Biochemist: A tyrosine sits right after a proline in a loop of our target, an Immunity protein 30 domain-containing protein from Bacillales. A nanobody is modelled against that loop and the nearby helices, with both chains numbered sequentially rather than by an antibody scheme.

Target: MDLSDMLNSIQLSQNSNAVMELVRLNEKTKEWGLILTPDDAKTLVVSRNKVLRDHARVELSIGVLKELIEVFSTSPYMDQEHYVDTLNELQEIFYYLRNETEDKFSDAKLIQLMNEFYNGSCAGSIELLRSKMEELAENFRRNIALPNSLFKGDD

Starting nanobody: QVQLQESGGGLVQAGDSLRLSCAASGRTSSVFFMGWFRQAPGKEREFVAGIKVSGVITHYADFVKGRFTISRDNVKNTVYLQMNSLKPEDTAVYYCAANESDRISGRLYTNVYWGQGTQVTVSS

Here is the predicted structure of the unmutated complex.
């Protein structure tokens, strides 16, 4: 077994574990009417791997995807019919925002910020959320004041 | 394009009830969520209550605490907000919102439509 085969085997094992971890989240999300089938979870993992490649990232943990699910599943705007599609869009927005803010903020703070706008002024619109995060990225590049929520809860 | 028309606002005394209505018209077949927001003078618009069209799942802001109930008539594409035990701090313009999803070249787009608002004033 060469190094390439060993690395591929590690990646395949991690994907199987990731699917199982996501499906286990149904235990908590089902009270909000949100269920991932194994095929849904596989779609999310595949999309995650693409988003990471597109943003030149390597991450072994699915912690970001799990936290996006946990944080957004309680949203009044999250609908079962569009659940997977919305989560895929949130992954794209998250890694865009993390890259544009140059890893200055923790993943948890960025996810919380996204959720606050999603449930607030964006009113569940992915298009408005994307636009707001682009505005925040522009403000970061110009050294203009960022939302206070990025600095709260730094205990 | 979705159009929203609110009605049912007015001036009432603390402890009274009101029922707000929001009728949706236009291209409503892709609306998946309808809800109510409110904005008091000098404050930001805040979520009050919402209902998902595809199910019976309802969501309420914490300050509602069982005083308000949202419901929907799918045939009329109308949502209602029953507001009981009104307090002066409930005074605000109440806005109806509707969310629709559309797919353009396989990509999900979510649009939000707003009504013009209806004034609710609760005197002590």

Structural biologist: That tyrosine is Y77, in the target loop from T74 to D79. The nanobody's CDR1 and CDR2 meet this loop, while CDR3 reaches across to H82, D85 and the stretch from A123 to E127. Every structure and outcome here is a computed view of the interface, not an experimental measurement. Each variant is compared with the template, the best design so far.

Biochemist: What does I57G do in CDR2?

Structural biologist: It is predicted to weaken binding. The nanobody's I57 rests against the target's W32, whereas glycine makes no consistent contact. Removing the side chain probably uncovers a hydrophobic part of the tryptophan ring.

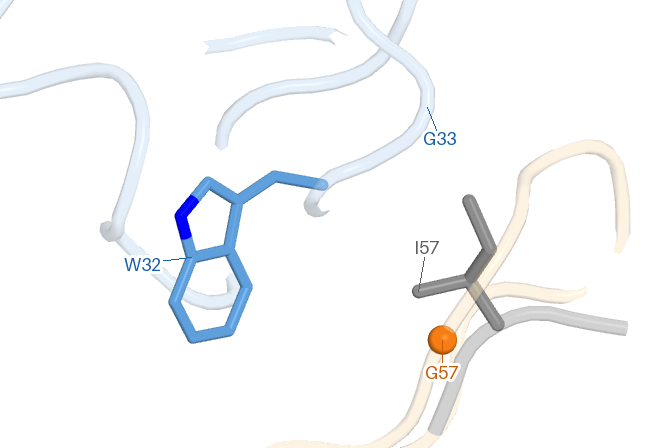
The I57G mutation beside target W32 and G33, with the old side chain in gray, the new residue in orange and the target's residues in blue. Throughout, dashed lines are the polar contacts of just the one model drawn; some don't hold up in repeat predictions, and the text doesn't count them.

Biochemist: And F33L, in CDR1?

Structural biologist: That variant is predicted to bind much more tightly, and it becomes the template. Leucine lies against the target's P76 and Y77, just as phenylalanine does, while in CDR3, Y109 stops packing against target E127 and T110 against target S125. The smaller side chain may fit the loop more comfortably, but the contacts don't explain so large a gain.

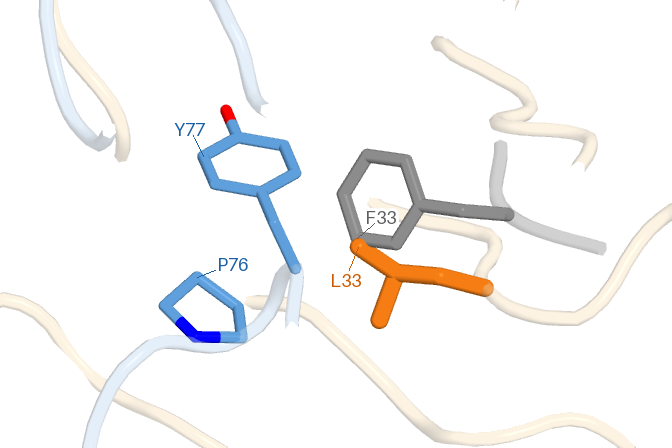
F33L shown with target P76 and Y77.

Biochemist: What about its neighbour, with F32T?

Structural biologist: The modelled interface deteriorates sharply. In the template, the nanobody's F32 lies against target Y77 and D79, and with threonine the complex has no reliable arrangement. A short, polar side chain presumably cannot cover the same surface.

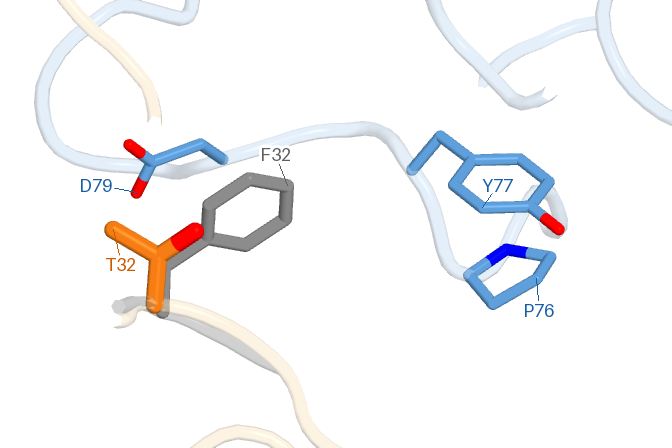
F32T laid onto the earlier design's pose, with target P76, Y77 and D79.

Biochemist: How does L108S fare in CDR3?

Structural biologist: It scores far below the template. L108 touches the target's H82 and the helical residue T86, but serine keeps only H82. Even these polar residues offer ring and methyl surfaces for packing, and leucine seems to have the reach to bridge them.

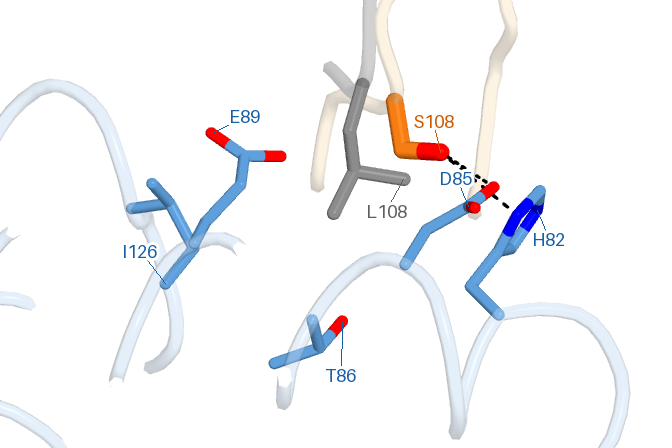
L108S among target H82, D85, T86, E89 and I126.

Biochemist: Back in CDR1, what happens with F32Q?

Structural biologist: Binding is predicted to be much weaker. The ring's contacts with target Y77 and D79 give way to an uncertain placement of the nanobody. Glutamine is longer than threonine, so length alone appears not to replace phenylalanine.

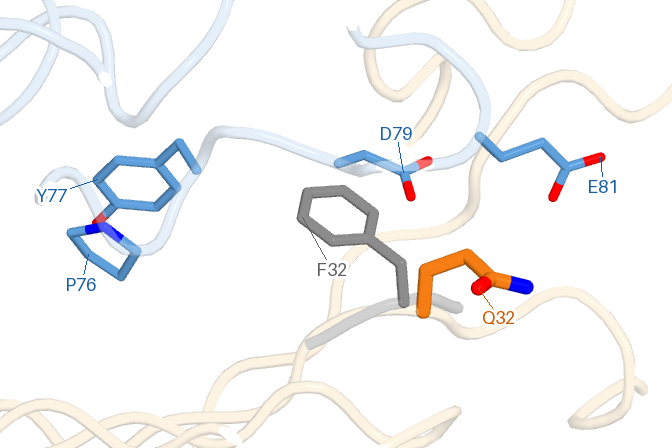
F32Q superimposed on the earlier design's pose, near target P76, Y77, D79 and E81.

Biochemist: And glutamine in CDR3, with T110Q?

Structural biologist: It comes out behind in the prediction. In this template, T110 hydrogen-bonds to the backbone of target G124. Glutamine keeps that bond and also packs against G124, so the contacts give no clear reason for the decline.

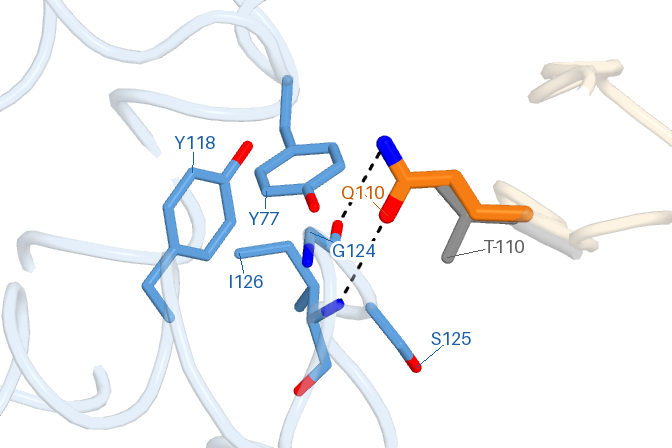
T110Q with target Y77, Y118, G124, S125 and I126.

Biochemist: How does the shorter amide, T110N, compare?

Structural biologist: It too is predicted to bind more weakly than the template. Asparagine lies against target G124 and S125 but lacks threonine's hydrogen bond. That loss cannot explain both amides, since glutamine retains the bond. Perhaps an amide gives up favorable contact with water here for too little in return.

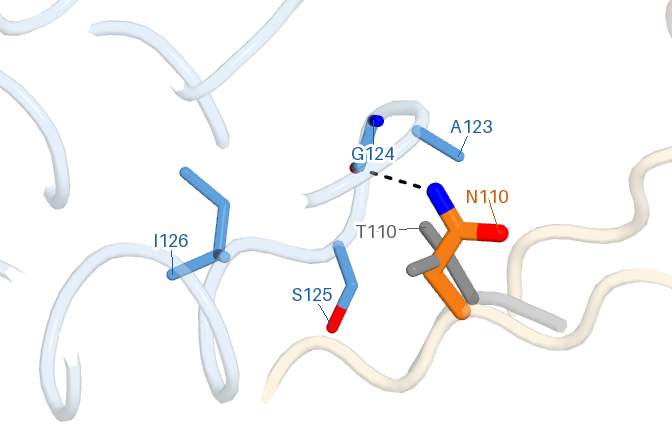
T110N beside target A123, G124, S125 and I126.

Biochemist: What does H59I do in CDR2?

Structural biologist: It falls far behind in the prediction. The nanobody's H59 packs against target W32, S75 and P76 and hydrogen-bonds to the backbone of T74. With isoleucine, no dependable binding mode emerges. Histidine combines a flat ring with polar nitrogens, and this spot probably calls for that combination.

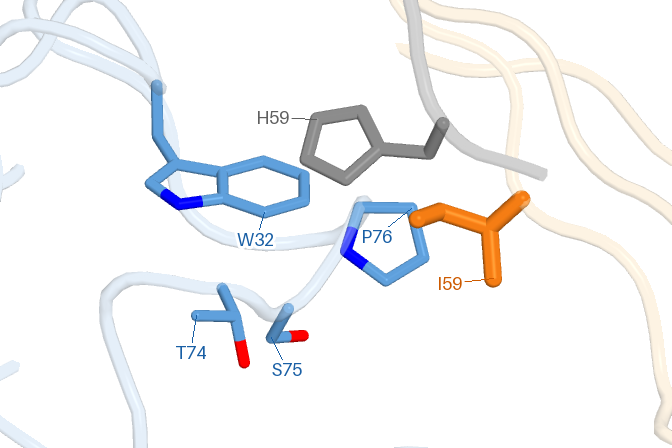
H59I with target W32, T74, S75 and P76.

Biochemist: What about F32L?

Structural biologist: It is predicted to weaken binding greatly. Phenylalanine's packing on target Y77 and D79 is again replaced by an unreliable pose. The swap that helps at nanobody position 33 hurts next door, suggesting that position 32 needs more than hydrophobicity.

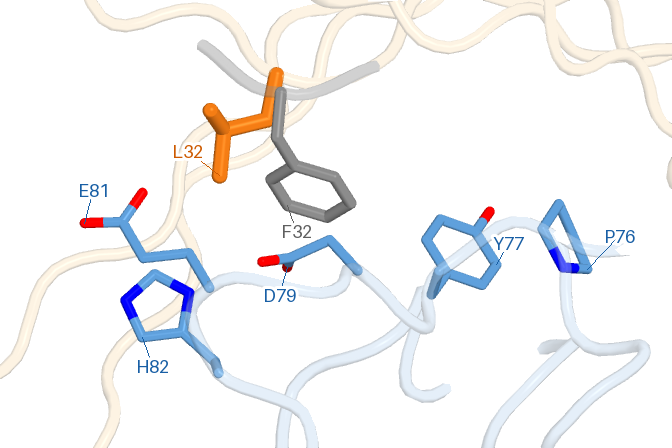
F32L near target P76, Y77, D79, E81 and H82.

Biochemist: And N99F, near the start of CDR3?

Structural biologist: The modelled interface improves, so the template now carries F33L+N99F. Both asparagine and phenylalanine touch the target's Y77. The partner is unchanged, but a nonpolar ring plausibly matches the tyrosine's surface better than a small amide does.

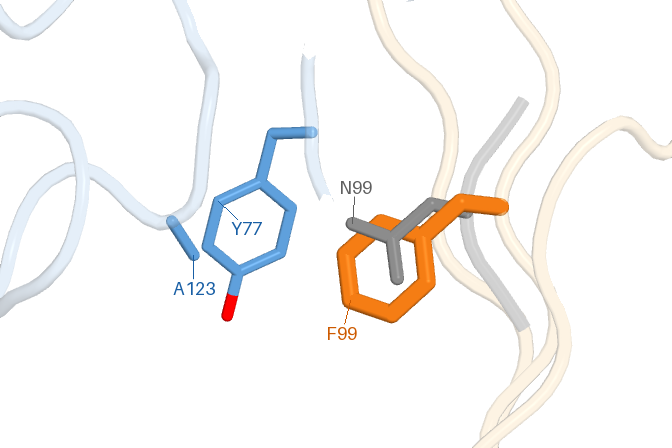
N99F alongside target Y77 and A123.

Biochemist: What comes of F32K, given the target's D79 nearby?

Structural biologist: The variant scores far below the new template. F32 still lies against target Y77 and D79, whereas lysine leaves the docking uncertain. A salt bridge is conceivable, but the positive charge does not appear to compensate for the missing ring.

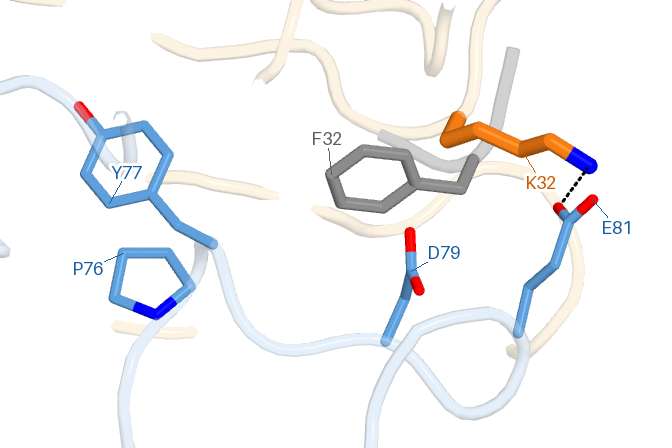
F32K with target P76, Y77, D79 and E81.

Biochemist: How about S101Y in CDR3?

Structural biologist: Predicted binding is about the same, so the template keeps serine. S101 packs against target H82. Tyrosine does too, and also touches D79 and hydrogen-bonds to the backbones of Y77 and D79. Elsewhere, the nanobody's R107 gains packing and a salt bridge with target E127, and T110 bonds to the backbone of target A123. However, R103 loses its packing on target D85, and L108 its packing on target T86. The gains and losses may simply cancel.

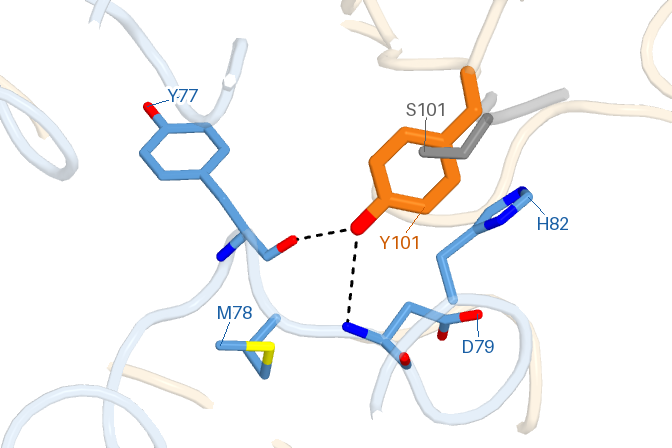
S101Y beside target Y77, M78, D79 and H82.

Biochemist: What does T110L do?

Structural biologist: It comes out roughly level in the prediction and is not carried forward. Threonine in the current template rests on target S125, and leucine touches both G124 and S125. This position seems to tolerate a nonpolar side chain without rewarding the extra bulk.

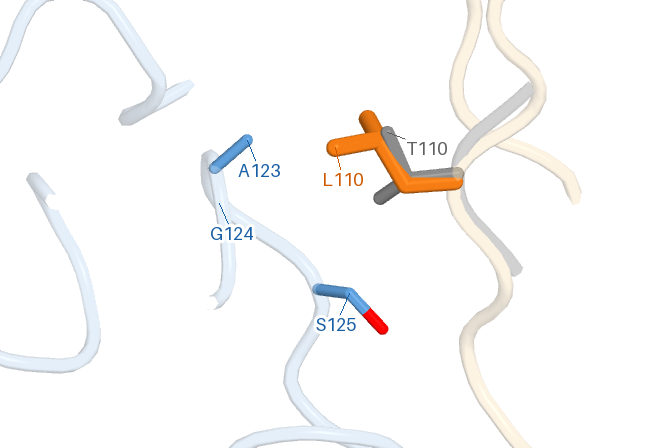
T110L against target A123, G124 and S125.

Biochemist: And F32I?

Structural biologist: It is predicted to bind far more weakly. Without the ring against target Y77 and D79, the nanobody's position is once more unresolved. Polar, charged and aliphatic replacements all behave this way, which points to a need for a broad, flat side chain.

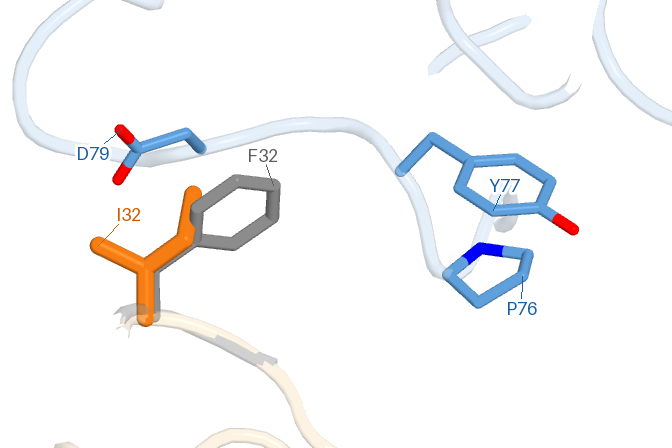
F32I overlaid on the earlier design's pose, with target P76, Y77 and D79.

Biochemist: What about adding a hydroxyl, with F99Y?

Structural biologist: That scores below the template. Either ring packs against target Y77, and the hydroxyl gains no hydrogen bond to the target. It may be crowded or poorly solvated. Asparagine also trails phenylalanine here, consistent with a preference for a nonpolar side chain.

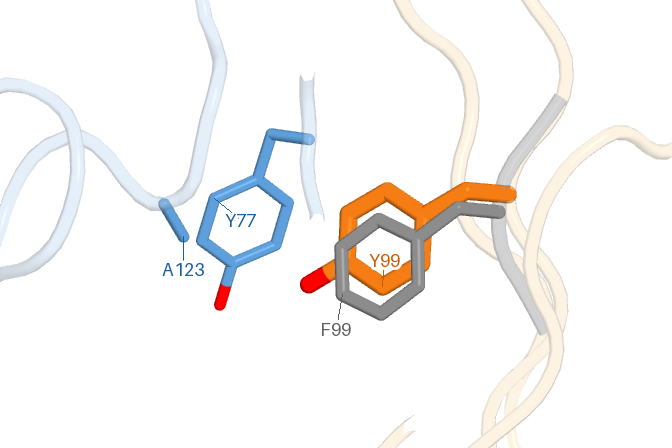
F99Y with target Y77 and A123.

Biochemist: How does K52A turn out in CDR2?

Structural biologist: The modelled interface deteriorates severely. The nanobody's K52 lies along target P76 and hydrogen-bonds to the backbone of M78. With alanine the nanobody docks differently, and the new residue only grazes target M6 and I10. Lysine's long chain and terminal amine probably help fix the nanobody on the loop.

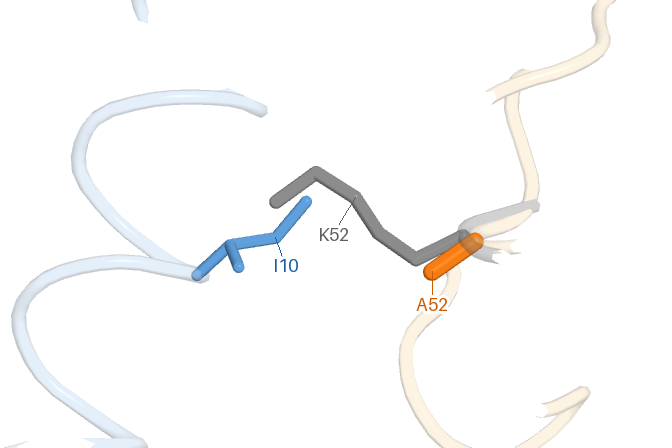
K52A near target I10, with the old binder laid onto the new pose.

Biochemist: And S101I?

Structural biologist: It is predicted to strengthen binding and joins the template. Isoleucine packs against target H82, as serine does. Elsewhere, the nanobody's H59 gains packing on target S75, R107 a salt bridge with target E92, and L108 packing on target D85. A branched, nonpolar side chain may settle CDR3 without giving up other contacts, as the larger tyrosine does.

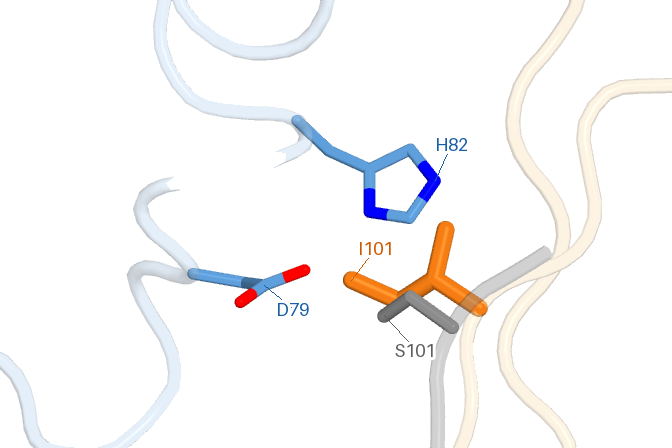
S101I beside target D79 and H82.

Biochemist: Which design is best overall?

Structural biologist: The one with F33L+N99F+S101I. It is predicted to bind much more tightly than the starting nanobody, and its interface is modelled with confidence.

Its sequence: QVQLQESGGGLVQAGDSLRLSCAASGRTSSVFLMGWFRQAPGKEREFVAGIKVSGVITHYADFVKGRFTISRDNVKNTVYLQMNSLKPEDTAVYYCAAFEIDRISGRLYTNVYWGQGTQVTVSS

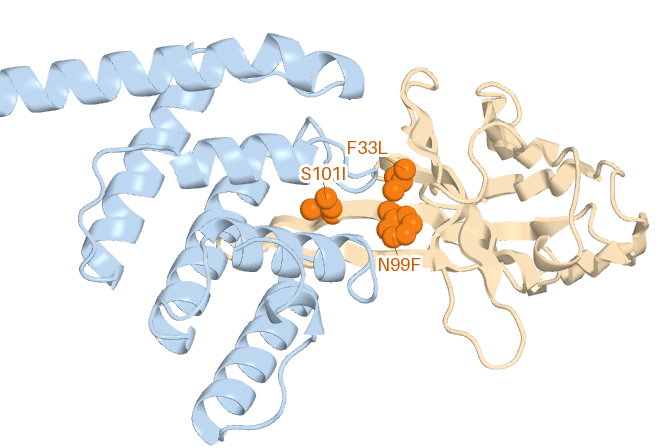
The whole final complex, with the target in pale blue, the nanobody in pale orange and the side chains that differ from the start as orange spheres.

Biochemist: So what does this target want from a binder?

Structural biologist: The predictions favor close, largely nonpolar packing around the target's P76 and Y77. On the nanobody, that means phenylalanine at 32, leucine at 33 and phenylalanine at 99. In CDR2, they favor K52 and H59, which combine packing with hydrogen bonds to the target loop's backbone, and I57 to cover target W32. In CDR3, they favor isoleucine at 101 against target H82, and leucine at 108 reaching from H82 onto the helix at D85, T86 and E89. The nanobody's R103 and R107 form modelled salt bridges with target D85 and E92, though no variant tests them, and R107 remains near the like charge of target R130.

The predictions argue most strongly against losing the ring at nanobody position 32, replacing H59 with isoleucine, or cutting back K52 or L108. They also disfavor glycine at 57, tyrosine at 99 and amides at 110. Extra contacts alone are no guarantee, since tyrosine at 101 and leucine at 110 both touch more of the target with no predicted gain.